# Substitutions in a nanobody designed against a UBP-type domain-containing protein

Target, a UBP-type domain-containing protein: MTQPRWRAEPVDGHQPVCTHQPGLPEPVSVAAATECEDCVREGTSWVHLRRCLACQHVGCCDSSPQRHATSHWQAATHPVVASAEPGERWAWCYADEVLLVPAS

Starting nanobody (the binder, numbered sequentially rather than by an antibody scheme): QVQLQESGGGLVQAGGSLRLSCTTSGFTLSIINSSWFRQAPGEEREFVGAIDWIDGITDYADSVKGRFTISRDNAKNTFYLQMNSLKTEDTAVYYCARLFSSRGPPDPYVWGQGTQVTVSS

Predicted starting complex, target first:
Amino acid sequence: MTQPRWRAEPVDGHQPVCTHQPGLPEPVSVAAATECEDCVREGTSWVHLRRCLACQHVGCCDSSPQRHATSHWQAATHPVVASAEPGERWAWCYADEVLLVPAS
Amino acid sequence: QVQLQESGGGLVQAGGSLRLSCTTSGFTLSIINSSWFRQAPGEEREFVGAIDWIDGITDYADSVKGRFTISRDNAKNTFYLQMNSLKTEDTAVYYCARLFSSRGPPDPYVWGQGTQVTVSS
Repeated sequence: MTQPRWRAEPVDGHQPVCTHQPGLPEPVSVAAATECEDCVREGTSWVHLRRCLACQHVGCCDSSPQRHATSHWQAATHPVVASAEPGERWAWCYADEVLLVPAS
Repeated sequence: QVQLQESGGGLVQAGGSLRLSCTTSGFTLSIINSSWFRQAPGEEREFVGAIDWIDGITDYADSVKGRFTISRDNAKNTFYLQMNSLKTEDTAVYYCARLFSSRGPPDPYVWGQGTQVTVSS
């Protein structure tokens, strides 16, 4: 059975290329999150949550003061983060700077 | 600039139904996700439901499952919230929100102005 996978979505009409899709968890299996552990430890706040698809680290989005998800990418070099918000099924590849969405 | 406009709010008796619409104008980017949120006085805004614009799959908060349905009209770039079996606890300002493609991680949402839904006993 073919499982649903991620595909790179065109941005500004540009054909996107991403080499980091193999080995990612299925889009339907990405769990929502309730807190950014780094924010809790530091006493800071988050706006939206992101889940690293390599190690499951949950960090806060770039609209948050500390931007822990981007800091995690910079430190661990794990290229793909998914939204961990309810009702969102997208991921972002930091290395290739492309949006990933569920393949139909 | 991208603008979202809700319509269809109003006063309704408990057990009744109401249909909200959200129409988007002034955009050039692709829609990724379309969502409904609500906020009652003195409370934080809460997620109601969403439709993934790419695959059409919907997701709902537990408090509204089975009563609320999200649908879309791709040709009109409009999506809807059908609210059935309304309860007084559904009284809130309802906001539509949409996430568009960008050159960075998608965030933040573009929000509508909100429409009042009041459910009387």

All structures and outcomes below were computed, and none was measured in an assay.

1. Ser101Leu + Pro105Phe was predicted to bind much more weakly than the starting sequence, which remained the parent. In the binder's CDR3, Ser101 had only grazed target Leu99, while Pro105 had rested against target Trp92. The mutant could not be placed reliably on the target, so its contacts were unknown and the effects of the two larger side chains could not be separated.

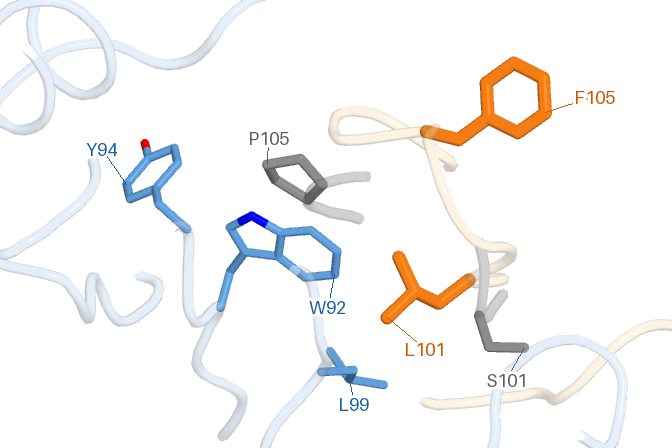
Ser101Leu + Pro105Phe overlaid on the parent's pose, with old side chains in gray, new ones in orange and target Trp92, Tyr94 and Leu99 in blue. These views use one predicted model apiece and draw its polar contacts as dashes; a bond that most other predictions lack is treated as absent in the text.

2. Leu99Tyr greatly weakened predicted binding and was discarded. Binder Leu99, in CDR3, had lain against target Glu88, whereas the mutant gave no dependable model of the complex. The site may have had too little room for an aromatic ring.

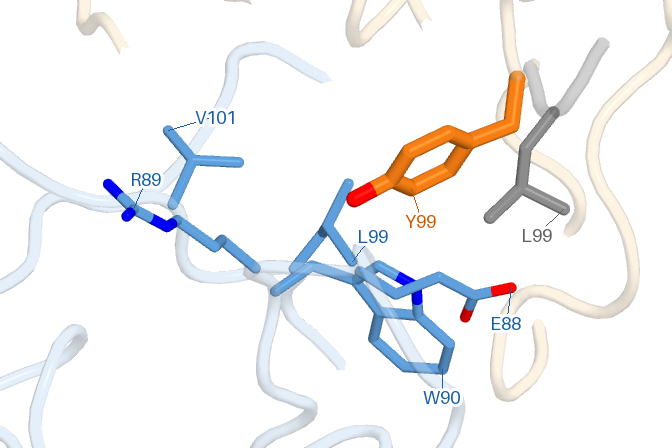
Binder Leu99Tyr with target Glu88, Arg89, Trp90, Leu99 and Val101.

3. The Pro105Leu mutant was predicted to bind far more weakly than the parent sequence. It gave up the proline that met target Trp92, and no clear binding mode emerged. Because leucine is also nonpolar, the result suggested that proline's compact ring, or its restraint of the CDR3 backbone, mattered more than hydrophobicity alone.

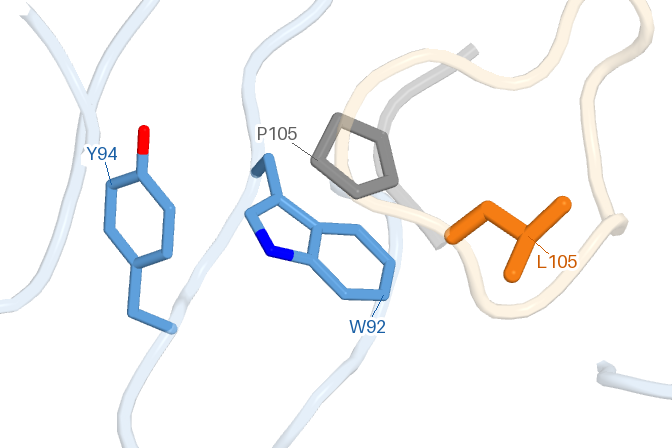
Pro105Leu with target Trp92 and Tyr94.

4. With Asp59Gln + Leu99Tyr, predicted binding was much weaker, and the parent sequence was kept. Asp59 in CDR2 had touched target Gly87 and hydrogen-bonded to its backbone, and binder Leu99 had contacted the adjacent target Glu88. The mutant's position was uncertain. Leu99Tyr had been very damaging alone, so nothing could be concluded about Asp59Gln.

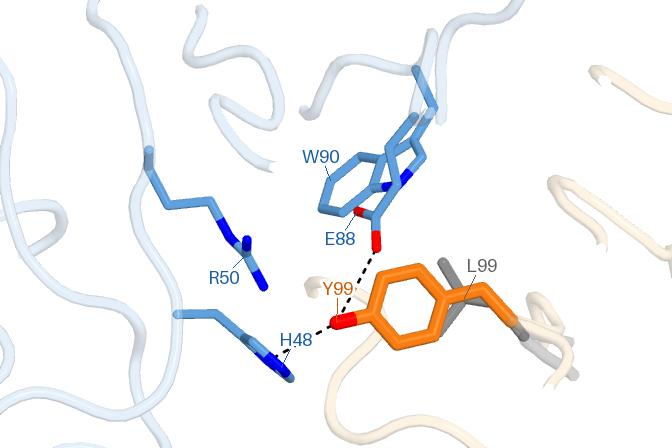
The Leu99Tyr substitution of this pair, with target His48, Arg50, Glu88 and Trp90.

5. Ser30Arg + Ile57Arg was predicted to bind more tightly and became the parent sequence. In CDR1, Ser30 had made no consistent contact, whereas Arg30 lay against target Glu9 and formed a salt bridge with it. In CDR2, Arg57 kept the contact that Ile57 had made with target Arg89 and also reached target Val28, although it brought a positive charge close to that of Arg89. The salt bridge was a plausible source of the gain, but neither substitution was tested alone.

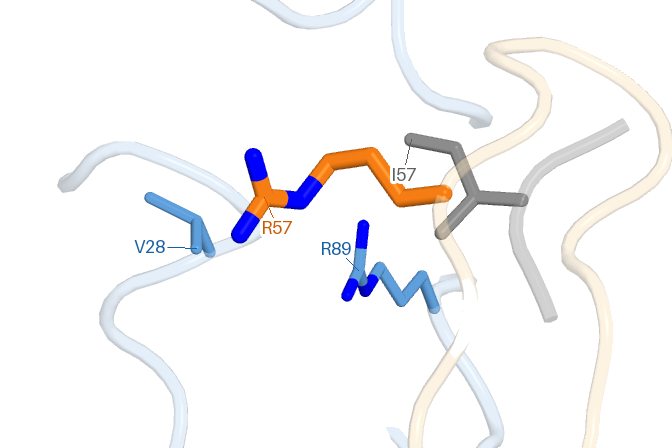
The Ile57Arg substitution of this pair, with target Val28 and Arg89.

6. Arg57Gln left predicted binding essentially unchanged, and Arg57 was retained. Gln57 still touched target Arg89, but both the contact with target Val28 and the pairing of like charges were gone. These changes may have offset each other, or neither may have mattered much. In either case, the position did not appear to need a positive charge.

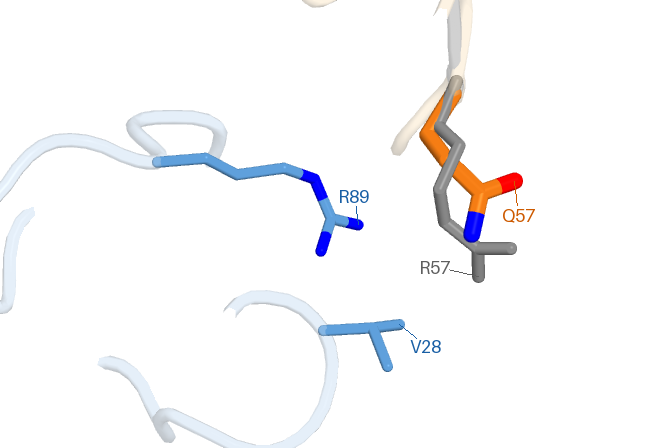
Arg57Gln with target Val28 and Arg89.

7. Tighter binding was predicted for Asp107Glu, which was carried forward. In the parent sequence, Asp107 in CDR3 had hydrogen-bonded to target His48. Glu107 instead formed a salt bridge with target Arg50, touched target Cys61 and hydrogen-bonded to target Ser63, while binder Tyr109 settled against His48. Aspartate had also reached Arg50 and Ser63 in the starting model, so the extra methylene probably made this polar site easier to engage with the same charge.

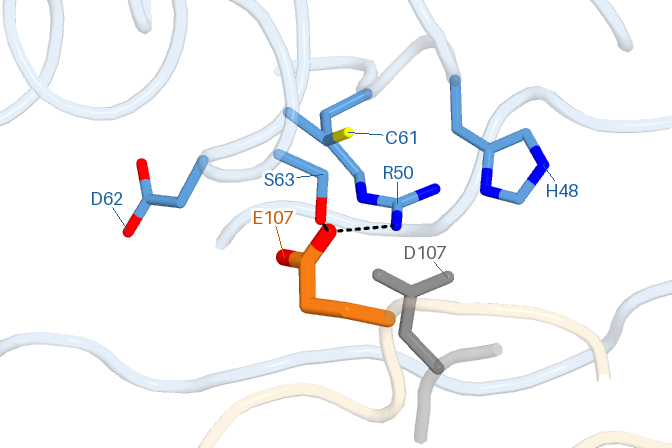
Asp107Glu with target His48, Arg50, Cys61, Asp62 and Ser63.

8. The Leu99Glu + Pro106Tyr mutant was expected to bind much more weakly and was set aside. In the parent's CDR3, Leu99 had contacted target Trp90, and Pro106 had lain against target Trp90 and Leu99. No trustworthy arrangement was found for the mutant. Either a charge beside this nonpolar patch or a bulky replacement for proline could have been responsible.

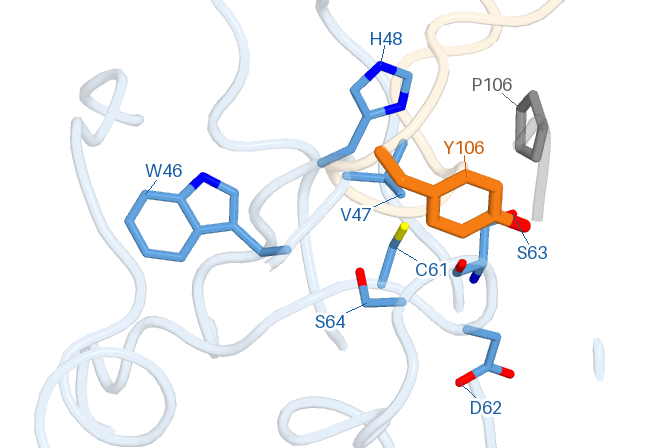
Pro106Tyr overlaid on the parent's pose, with target Trp46, Val47, His48, Cys61, Asp62, Ser63 and Ser64.

9. Pro105Glu made predicted binding far weaker than that of the parent sequence. Pro105 had sat against target Trp90 and Trp92. Glu105 kept only the Trp92 contact and formed a salt bridge with target Arg50, close to the negative charge of target Asp62. Binder Glu107 also lost its hydrogen bond to target Ser63, and binder Tyr109 no longer packed against target His48. The added salt bridge apparently could not repay the lost packing and the disturbance along the loop.

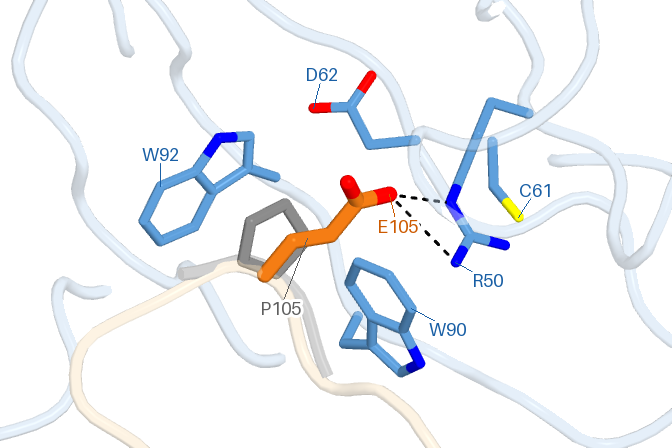
Pro105Glu with target Arg50, Cys61, Asp62, Trp90 and Trp92.

10. Arg30Lys was predicted to bind more tightly and became the new parent sequence. Like Arg30, Lys30 formed a salt bridge with target Glu9 and a hydrogen bond to the backbone of target Pro10, and it also lay against Glu9. Elsewhere, binder Ile54 gained contact with Glu9, and binder Glu107 gained a hydrogen bond to the backbone of target Asp62. The slimmer lysine may have allowed a closer fit while preserving the charge pair.

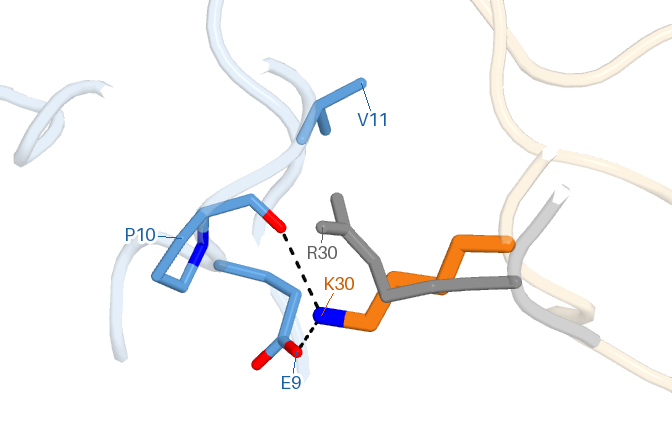
Arg30Lys with target Glu9, Pro10 and Val11.

11. Much weaker binding was computed for Ile32Phe, and the isoleucine was kept. Ile32 in CDR1 had only brushed target Trp90 and Leu99, whereas Phe32 pressed against both and against target Val101. However, binder Lys30 lost its hydrogen bond to target Pro10, and binder Ile54 lost contact with target Glu9. The larger ring seemed to improve its own packing at the expense of nearby interactions.

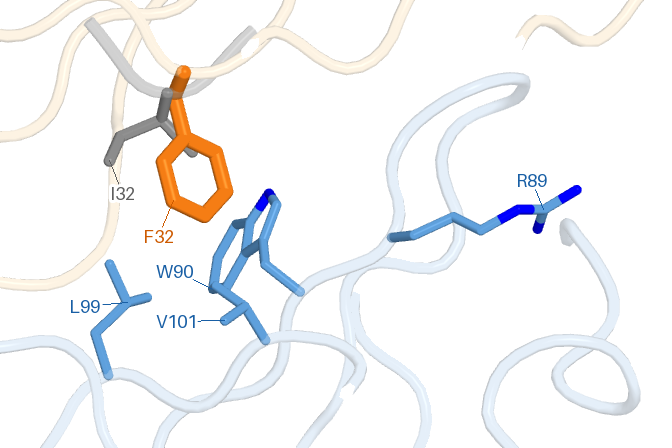
Ile32Phe with target Arg89, Trp90, Leu99 and Val101.

12. Gly104Val + Tyr109Lys was predicted to bind far more weakly than the parent sequence. In CDR3, Gly104 had made slight contact with target Trp92, while Tyr109 had leaned on target His48 and hydrogen-bonded to target Glu88. The mutant had no well-defined placement. Valine may have restricted the loop's backbone, or lysine may have been a poor substitute for the aromatic ring, but the two effects were not separated.

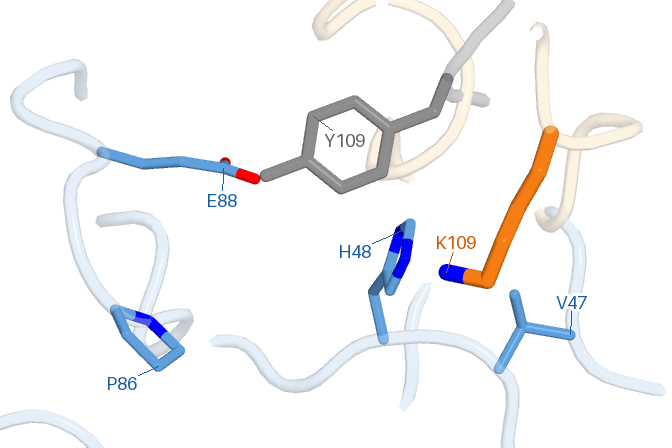
Tyr109Lys overlaid on the parent's pose, with target Val47, His48, Pro86 and Glu88.

13. Pro105Phe, now tested alone, sharply weakened predicted binding and was rejected. Phe105 kept the proline's contact with target Trp92 but not with target Trp90, and the binder shifted. Binder Lys30 lost its hydrogen bond to target Pro10, and binder Ile54 and Glu107 parted from target Glu9 and Cys61, respectively. Aliphatic, acidic and aromatic replacements had thus all fared badly, consistent with a need for proline's shape or rigidity.

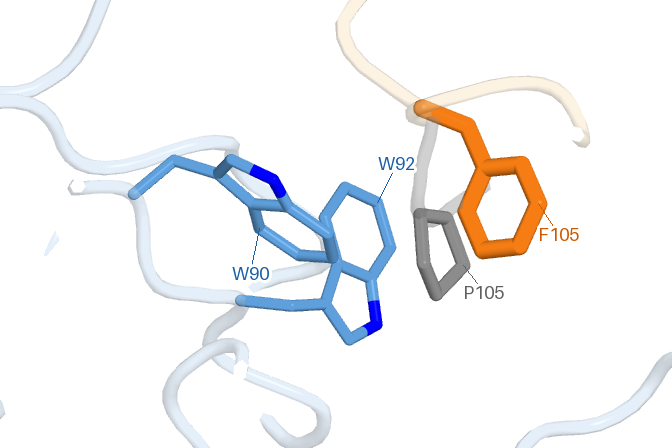
Pro105Phe with target Trp90 and Trp92.

14. The Pro108Ser mutant was predicted to bind more weakly, so the parent sequence stood. Pro108 in CDR3 had scarcely reached target Ser63, and Ser108 made no lasting contact. Binder Asp55 gained contact with target Pro102, and binder Glu107 gained a backbone hydrogen bond with target His48. Against this, the binder lost the Lys30 hydrogen bond to target Pro10 and the packing of Ile54 and Tyr109 against target Glu9 and His48. The proline probably contributed indirectly, by shaping the loop.

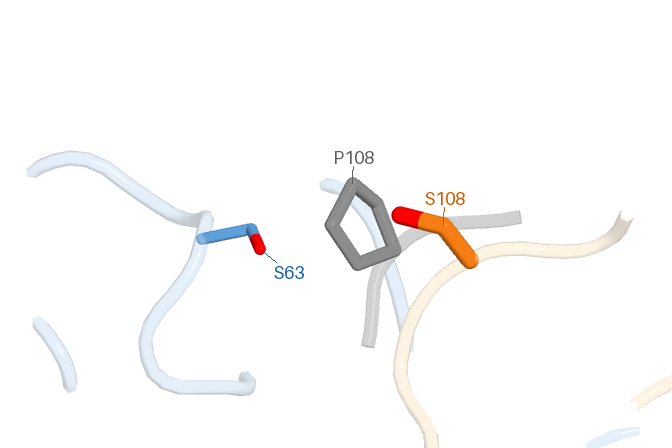
Pro108Ser with target Ser63.

15. For Pro106Arg, modelled binding was much weaker than for the parent sequence. Pro106 had nestled against target Trp90 and Leu99, and the mutant could not be positioned with confidence. A long, charged side chain was presumably ill suited to a nonpolar site that had held a small, rigid ring.

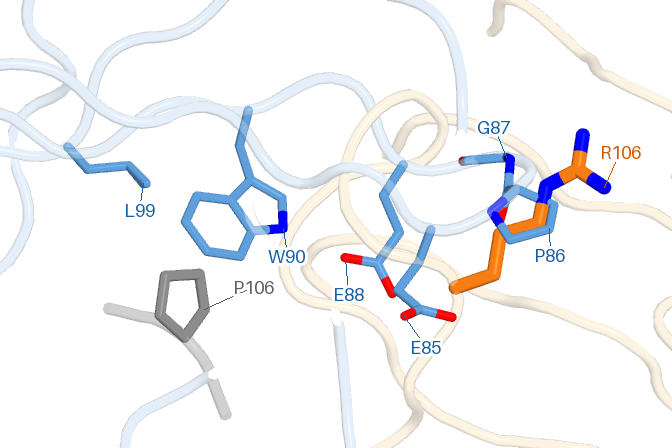
Pro106Arg overlaid on the parent's pose, with target Glu85, Pro86, Gly87, Glu88, Trp90 and Leu99.

16. Lys30Phe + Arg103Met was expected to bind far more weakly and was not adopted. Lys30 had formed a salt bridge with target Glu9 and a hydrogen bond with target Pro10, whereas Phe30 found no stable partner. In CDR3, Met103 only skimmed target Trp92, as Arg103 had. Binder Asp55 also lost its salt bridge with target Arg89. The contacts pointed to position 30, although a contribution from Arg103Met could not be excluded.

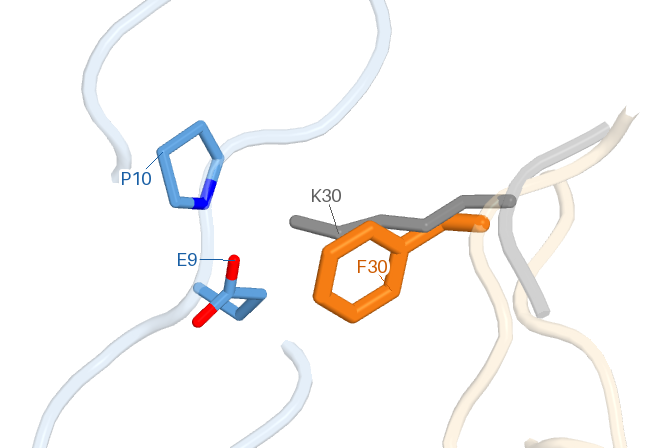
The Lys30Phe substitution of this pair, with target Glu9 and Pro10.

The best design was mutant 10, which carried Ser30Lys + Ile57Arg + Asp107Glu relative to the starting nanobody and was predicted to bind much more tightly, with a confidently modelled interface.

Final sequence: QVQLQESGGGLVQAGGSLRLSCTTSGFTLKIINSSWFRQAPGEEREFVGAIDWIDGRTDYADSVKGRFTISRDNAKNTFYLQMNSLKTEDTAVYYCARLFSSRGPPEPYVWGQGTQVTVSS

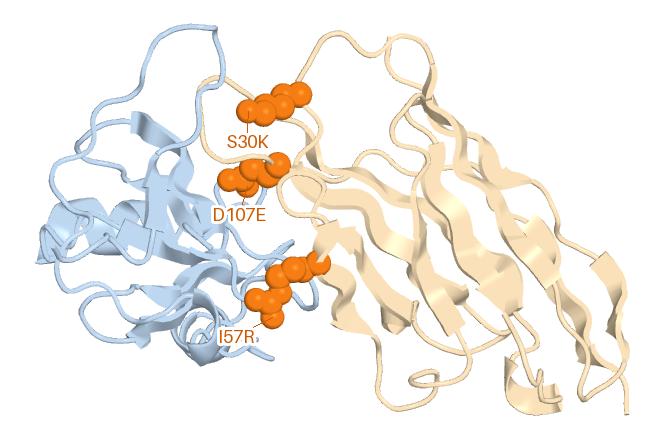
The final complex, with the target in pale blue, the binder in pale orange and the side chains of Lys30, Arg57 and Glu107 as orange spheres.

Overall, the predictions favored complementary charges around a closely fitted nonpolar patch. Binder position 30 did best with a positive side chain facing target Glu9, lysine more so than arginine. At position 107, glutamate was preferred to aspartate for engaging target Arg50 and the Cys61 to Ser63 loop. Binder Pro105 and Pro106 supplied compact rings against target Trp90, Trp92 and Leu99, with Pro108 probably supporting the loop. Binder Leu99 and Tyr109 met target Glu88, and Tyr109 also met target His48.

Binder Asn33, Phe47, Ala50 and Asp59 gathered around target Gly87, binder Ile54 touched target Glu9 and Val101, and binder Asp55 paired with target Arg89, although none of these was varied alone. Position 57 accepted arginine or glutamine about equally.

The predictions argued against replacing the CDR3 prolines, placing aromatic bulk at binder positions 32 or 99 and, less certainly, removing the charge at position 30. Small changes that preserved a well-placed charge were favored over those that added local contacts while disrupting others.